# Side-chain replacements in a minibinder against a UPF0102 protein

The target is the UPF0102 protein SAMN05660691_03368 from Gammaproteobacteria.

Target sequence: MNKLGQLYEQLALAYLQRQGLQLVQQNYQCKAGEIDLVMRDSTTLVFVEVKYRASSAFGGAIAAVTAAKQQKLLRASRWYLQQHKLSDTACRLDVLAIEGQPPYQYQWIKNAITQ

Starting binder sequence: DDSSKENEKIVQKIILSVKEILLEEIIEGKKEKSPGGKEELMKKMPEMEKEVMKKAKELGNPELYALVKRELGKLMVEIAKLIKEIFGD

The predicted pose of the binder on its target:
Amino acid sequence: MNKLGQLYEQLALAYLQRQGLQLVQQNYQCKAGEIDLVMRDSTTLVFVEVKYRASSAFGGAIAAVTAAKQQKLLRASRWYLQQHKLSDTACRLDVLAIEGQPPYQYQWIKNAITQ
Amino acid sequence: DDSSKENEKIVQKIILSVKEILLEEIIEGKKEKSPGGKEELMKKMPEMEKEVMKKAKELGNPELYALVKRELGKLMVEIAKLIKEIFGD
Repeated sequence: MNKLGQLYEQLALAYLQRQGLQLVQQNYQCKAGEIDLVMRDSTTLVFVEVKYRASSAFGGAIAAVTAAKQQKLLRASRWYLQQHKLSDTACRLDVLAIEGQPPYQYQWIKNAITQ
Repeated sequence: DDSSKENEKIVQKIILSVKEILLEEIIEGKKEKSPGGKEELMKKMPEMEKEVMKKAKELGNPELYALVKRELGKLMVEIAKLIKEIFGD
């Protein structure tokens, strides 16, 4: 991941922490894929995909999470739960899109990826 | 103890808001690829710290002011390290 991508992930982390989420782990990697942020919303485990889009020319960023990427994230989240023995823990998969230029706009779609 | 927990929450929100602003400026500096971008960011940080501490003083809570000063100082060290990593040396 390049340095600019790392910065957008750190920005997303700061934003979500200000919204009340607690960081569990950054940049989880496993054989099934990777997860940008693993966070906790009270007792719920939250797997977050971070996206950046220049929305002025290309529309909103949420539509850009492809079906293939969604399946990778679902598989990686299941791997995480098994590895940490958290299979009976409430969880969800969110997308956080950072759009435009400063001041950035945030689109936080809770439970964006289901199944 | 409840007063202390309230101050901790207020401080955390302040620090995270400042961190978002600083990260935003680092991102813009990286996009511009300016040779002086690192130095400009390093100059802005003391100015932002002064502005944040001025606003914190206006809240009239000495315990809160001390907490903001401490945690903001830690953030400034963290951000300086990040700038060094991003712009290289």

All structures and binding effects described here are computed predictions, not measurements.

## Round 1: R70G

The binder's Arg70, in its third helix, has no steady target contact. With R70G, predicted binding is essentially unchanged. Glycine makes no contact either, and the replacement is not kept.

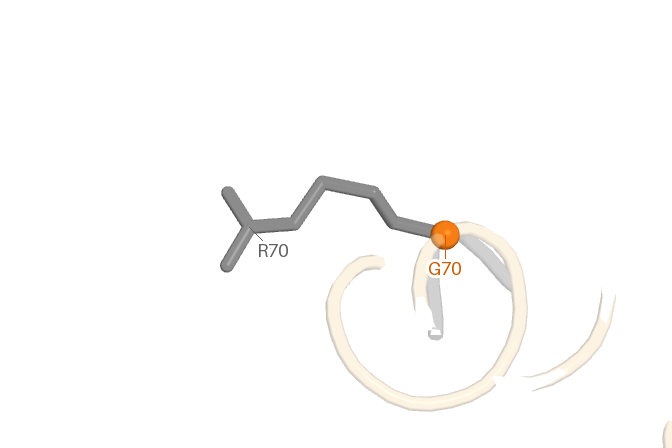
R70G, with no target residue near enough to draw; close-ups show old side chains in gray, new ones in orange and target residues in blue. Only one of the repeated predictions is pictured each time, with dashes for its possible hydrogen bonds; the description keeps to bonds found in a majority of the models.

## Round 2: I27F and I86S

Ile27, in the binder's first helix, packs against target Leu7, Tyr8, Leu11 and Tyr104, while third-helix Ile86 touches target Lys3 and Leu7. Predicted affinity is far lower, and no reliable complex emerges. Phenylalanine may crowd the site, or serine may leave Leu7 exposed.

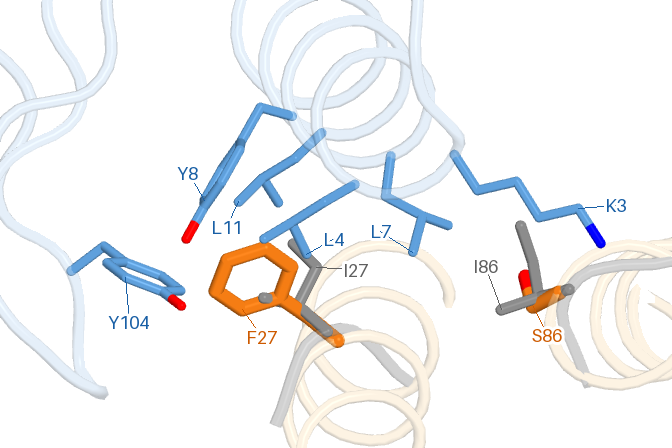
I27F and I86S overlaid on the earlier pose, with target Lys3, Leu7, Tyr8, Leu11 and Tyr104.

## Round 3: K19E

The binder's first-helix Lys19 rests against target Ala14. K19E is predicted to be severely damaging, leaving the binder's placement uncertain. The charge is reversed, but that one nonpolar contact does not explain so large an effect.

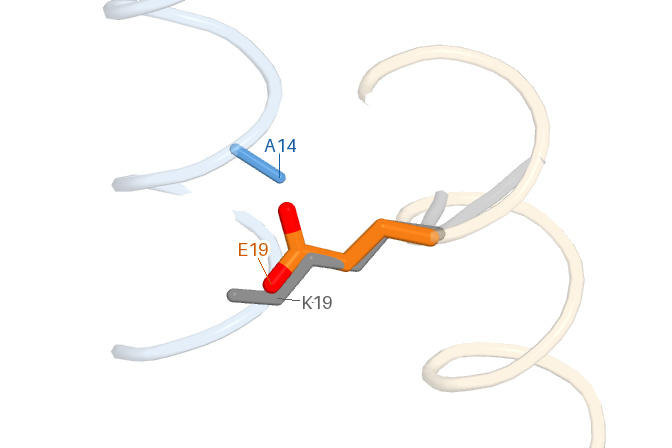
K19E overlaid on the earlier pose, beside target Ala14.

## Round 4: E24D and I86L

The binder's first-helix Glu24 lies against target Pro102 and Tyr104, and its Ile86 against target Lys3 and Leu7. The modelled interface deteriorates sharply, with no dependable binding arrangement. Aspartate is shorter and less suited to helices than glutamate, though this pair cannot assign the blame.

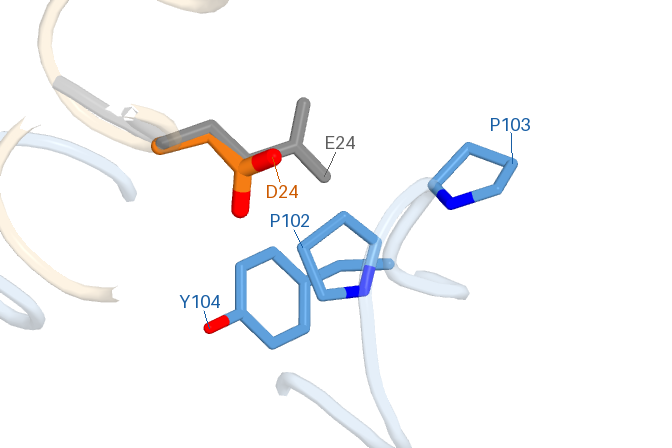
E24D overlaid on the earlier pose, near target Pro102, Pro103 and Tyr104.

## Round 5: K31R

The binder's first-helix Lys31 touches target Leu4 and hydrogen-bonds to target Tyr8 and Tyr52. The variant is predicted to bind more weakly. Arginine keeps Leu4 and Tyr52 but loses the Tyr8 bond, and binder Ile27 loses target Leu11. The broader guanidinium group may fit less well than lysine's compact amine.

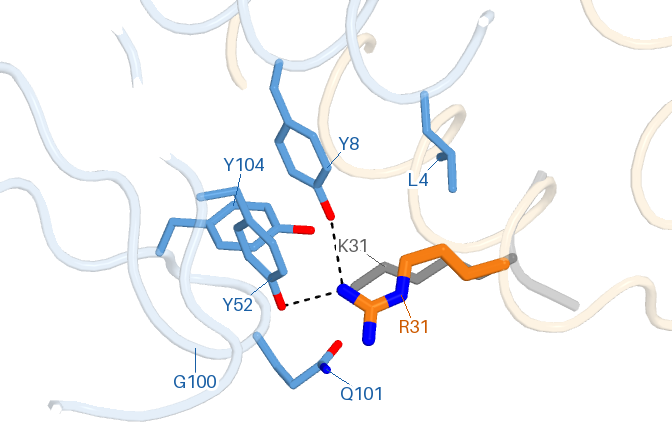
K31R with target Leu4, Tyr8 and Tyr52.

## Round 6: E28R

Glu28, in the binder's first helix, packs against target Pro102 and hydrogen-bonds to target Tyr104. Predicted affinity is higher, making this the best design so far. Arginine retains Pro102 but gives up the hydrogen bond, so the contacts do not account for the gain.

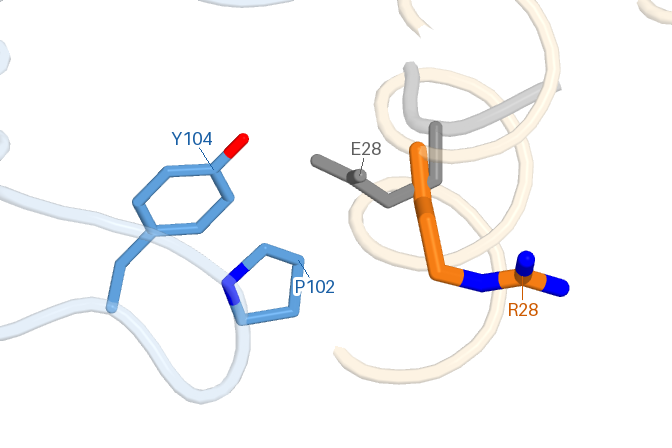
E28R beside target Pro102 and Tyr104.

## Round 7: L23I and I27H

The binder's first-helix Leu23 meets target Gln10 and Leu11, one turn from Ile27 and its cluster of target leucines and tyrosines. Predicted binding is greatly reduced, and no convincing complex forms. Polar histidine may suit this hydrophobic patch poorly, or isoleucine's branching may disturb the fit at 23.

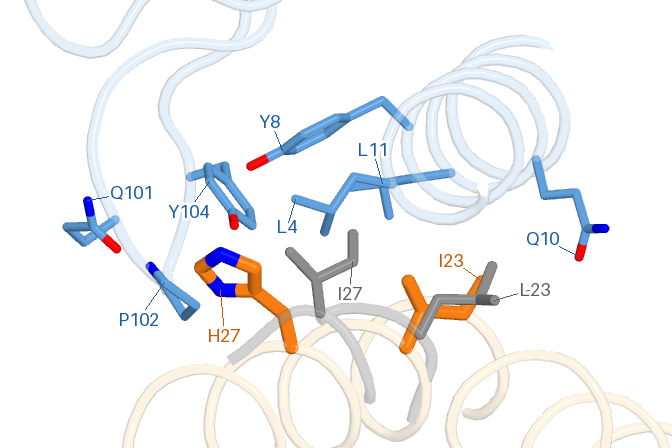
L23I and I27H overlaid on the earlier pose, with target Tyr8, Gln10, Leu11 and Tyr104.

## Round 8: L82F

The binder's third-helix Leu82 packs against target Leu7. With L82F, the modelled interface deteriorates. Phenylalanine touches target Gln10 instead, and binder Lys30 loses target Leu4. The ring may be too bulky to settle against Leu7.

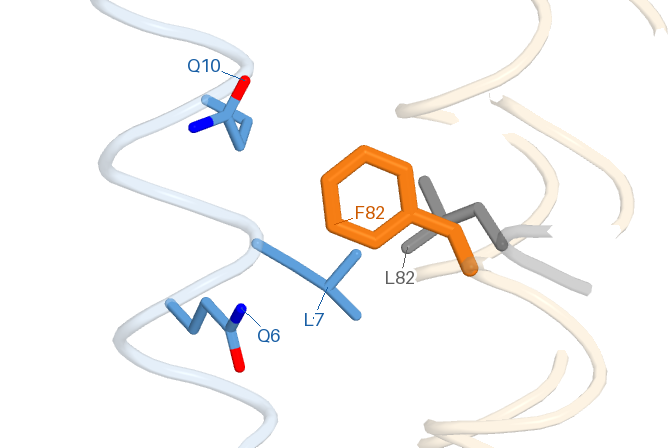
L82F near target Gln6, Leu7 and Gln10.

## Round 9: L16A and G88S

The binder's first-helix Leu16 contacts target Ala14, Gln17 and Arg18, while Gly88, in its terminal loop, has no steady partner. The pair is predicted to be advantageous, and both are carried forward.

Ala16 keeps Gln17 and Arg18, and Ser88 grazes target Lys3. Binder Gln12 now packs against target Gln17 and hydrogen-bonds to the backbone of target Gln17 and Leu21. Alanine may let the helices sit closer, although this round does not separate the replacements.

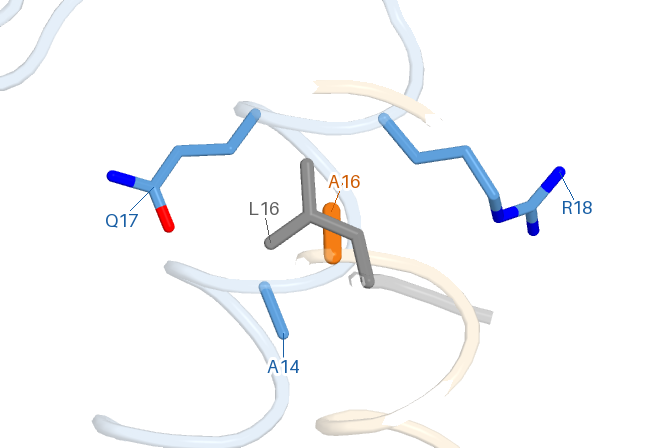
L16A with target Ala14, Gln17 and Arg18.

## Round 10: E20I and K30Y

In the binder's first helix, Glu20 packs against target Leu11, Ala14, Tyr15 and Arg18, forming a salt bridge with the last. Binder Lys30 now only brushes target Lys3 and Leu4. The variant is predicted to bind more tightly and becomes the best design so far.

Ile20 keeps the same neighbors without the salt bridge, and Tyr30 packs against Lys3 and Leu4. New hydrogen bonds join binder Glu24 to target Tyr106 and, through backbone, binder Ile86 to target Lys3. Isoleucine plausibly suits its largely nonpolar surroundings better than a carboxylate, but either replacement could be responsible.

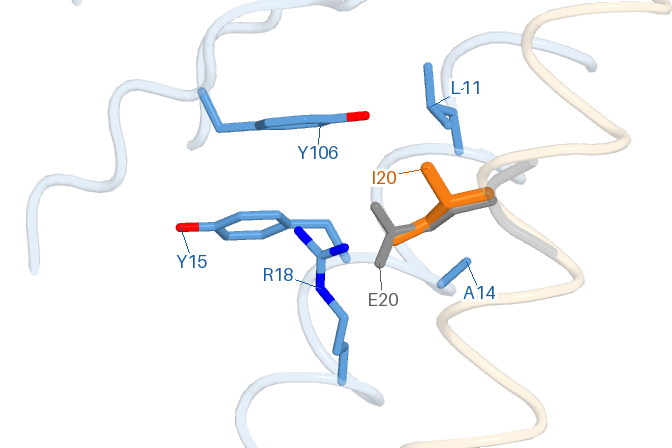
E20I among target Leu11, Ala14, Tyr15 and Arg18.

## Round 11: S3E and K19M

The binder's Ser3, early in the first helix, has no steady contact. Its Lys19 now hydrogen-bonds to target Gln10 besides touching Ala14. The pair is predicted to be tolerated, but is not kept. Glu3 finds no partner and Met19 retains only Ala14, so the Gln10 bond appears dispensable.

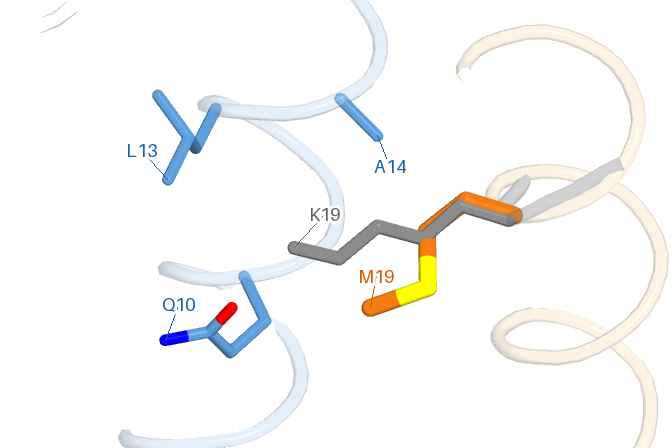
K19M near target Gln10, Leu13 and Ala14.

## Round 12: I26L

The binder's first-helix Ile26 rests on target Leu7. Predicted affinity hardly moves, and isoleucine stays. Leucine makes the same contact, suggesting that either aliphatic shape serves.

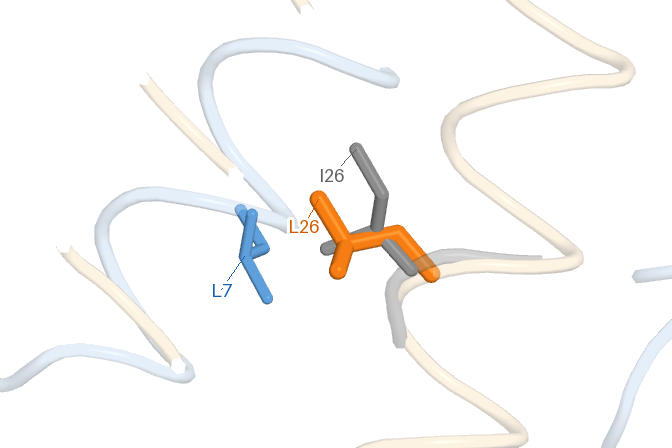
I26L beside target Leu7.

## Round 13: Y30V and S88R

Binder Tyr30 covers target Lys3 and Leu4, and binder Ser88 now has a backbone hydrogen bond with that lysine. Predicted binding is about the same, and neither replacement is adopted. Val30 touches only Leu4, Arg88 has no steady partner, and binder Glu85 loses its bond to Lys3. These contacts with Lys3 seem to add little.

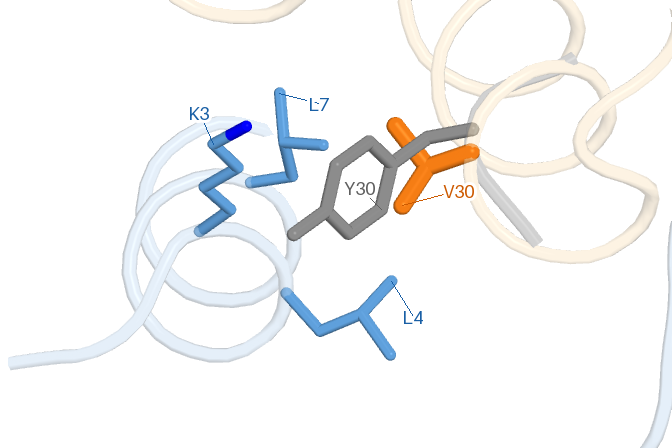
Y30V with target Lys3, Leu4 and Leu7.

## Round 14: S88G

This replacement restores the binder's original glycine in place of Ser88, which bonds to target Lys3. Predicted binding is effectively unchanged, and serine remains. Glycine loses the contact at no evident cost, pointing to L16A as the likelier source of the gain in round 9.

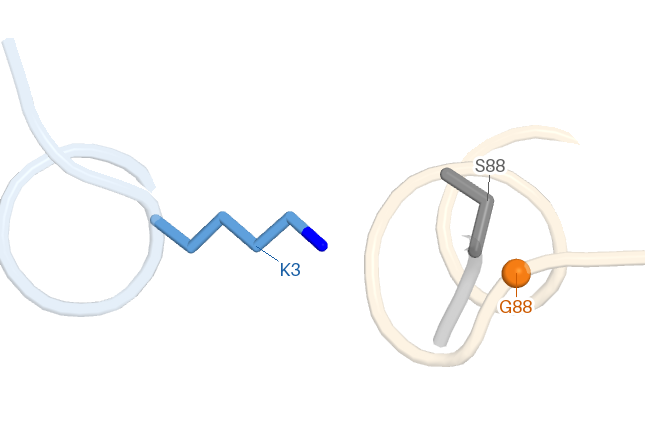
S88G near target Lys3.

## Round 15: Q12N and E85V

The binder's first-helix Gln12 touches target Gln17 and hydrogen-bonds to target Gln22 and the backbone of Gln17 and Leu21. Its third-helix Glu85 has a backbone bond with target Lys3. Both replacements together are predicted to be tolerated, and are set aside. Val85 keeps its bond, while the shorter Asn12 loses all steady contacts, so Gln12's network appears optional.

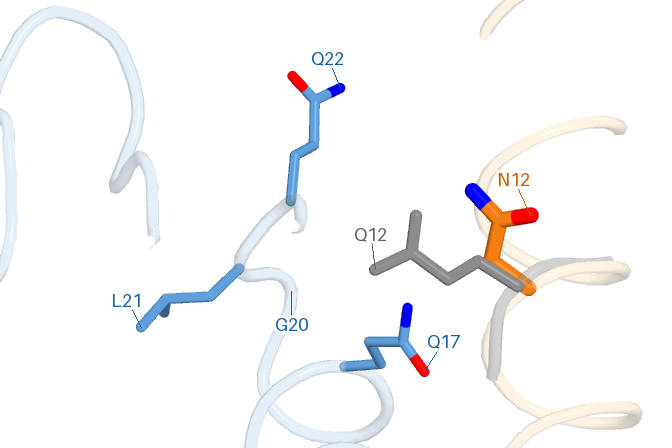
Q12N near target Gln17, Gly20, Leu21 and Gln22.

## Round 16: I86L

Binder Ile86 packs against target Lys3 and Leu7 and has a backbone bond with Lys3. Predicted affinity holds level, and isoleucine is retained. Leucine preserves the packing, though binder positions 85 and 86 both lose their bonds to Lys3. This casts suspicion on E24D in round 4, although the binder has changed since.

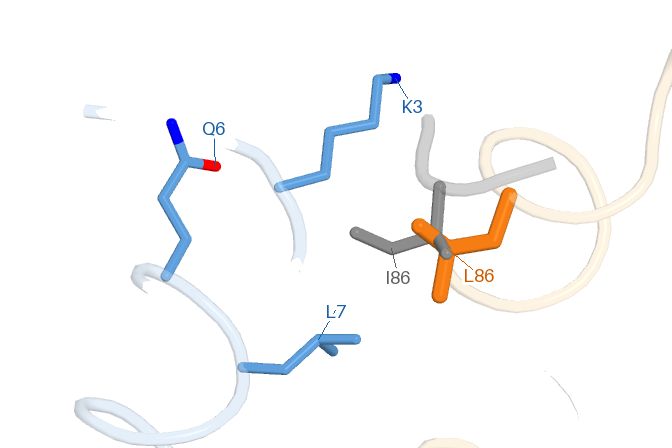
I86L with target Lys3, Gln6 and Leu7.

## Round 17: S17E and K19E

The binder's first-helix Ser17 skims target Arg18, and its Lys19 contacts target Gln10 and Ala14. The modelled interface is about as good as before, and the pair is not kept. Glu17 packs against Arg18, and Glu19 preserves both of lysine's contacts. The damage predicted in round 3 therefore seems to depend on context, with S17E or the intervening replacements perhaps compensating.

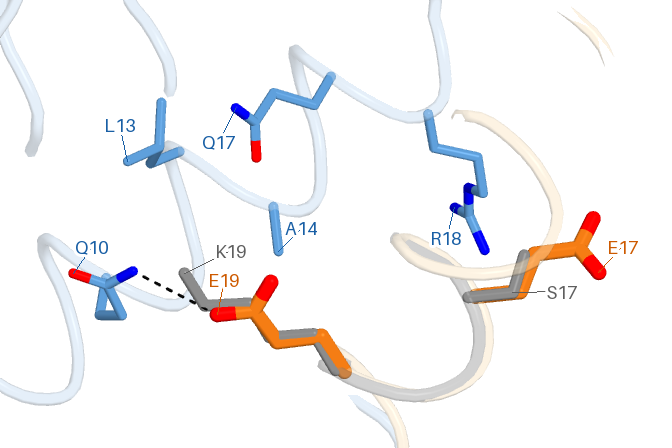
S17E and K19E with target Gln10, Ala14, Gln17 and Arg18.

## Round 18: G29A

Gly29, in the binder's first helix, has no steady target contact. Predicted binding shows no real change, so glycine stays. Alanine generally favors helices, but it too finds no partner.

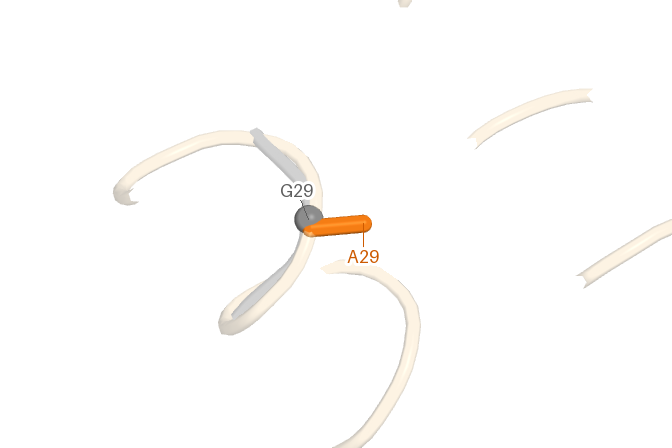
G29A, with no target residue near enough to draw.

## Round 19: L82A

Binder Leu82 lies against target Leu7. L82A is predicted to be tolerated, but is not adopted. Alanine loses the contact, and binder Ile86 loses its bond to target Lys3. Together with L82F, this suggests that excess bulk costs more here than missing packing.

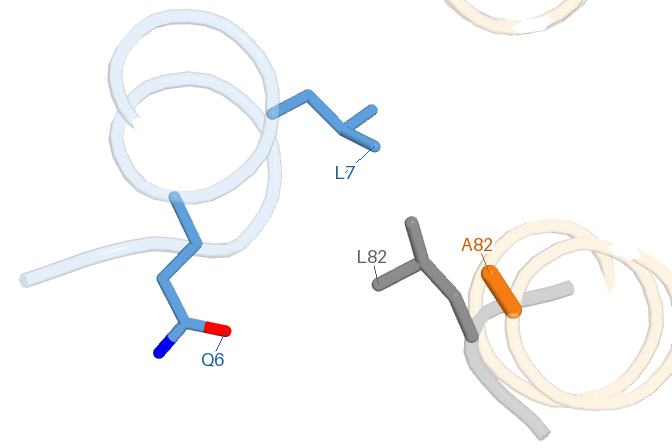
L82A near target Gln6 and Leu7.

## The final design and what the target favors

The best design overall comes from round 10 and carries L16A, E20I, E28R, K30Y and G88S. Its modelled complex is confident, and its predicted affinity is far higher than the starting binder's.

Final sequence: DDSSKENEKIVQKIIASVKIILLEEIIRGYKEKSPGGKEELMKKMPEMEKEVMKKAKELGNPELYALVKRELGKLMVEIAKLIKEIFSD

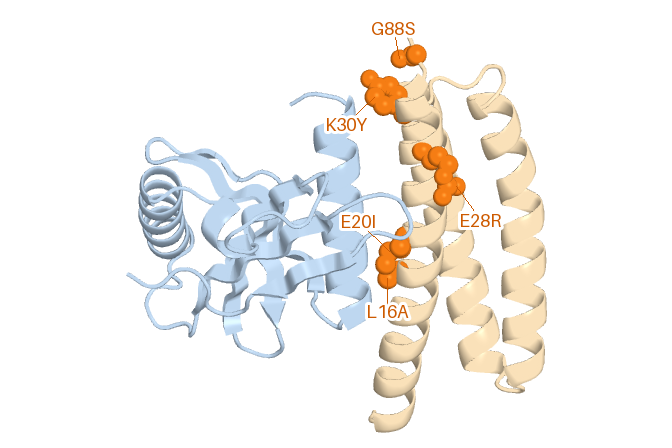
The final complex, with the target pale blue, the binder pale orange and side chains differing from the start as orange spheres.

The predictions favor a binder helix laid along the target's helical face from Leu4 to Arg18, also reaching target Pro102 and Tyr104. Aliphatic side chains at binder positions 20, 23, 26 and 27 cover the patch around target Leu7 and Leu11, supported by isoleucine or leucine at 86. Small alanine at binder position 16 and nonpolar isoleucine at 20 accompany predicted gains, though neither is tested alone. Toward the target's tyrosines and Pro102, the models favor glutamate at binder position 24, arginine at 28 and lysine at 31.

The predictions argue against phenylalanine at binder position 82 and arginine at 31, and make glutamate at 19 a context-dependent risk. I27F, I27H, L23I, E24D and I86S deserve caution, although each appears damaging only as part of a pair. Hydrogen bonds from binder Gln12, or to target Lys3, can be lost with little predicted cost, so a well-fitted nonpolar core appears to matter more than extra bonds at the rim.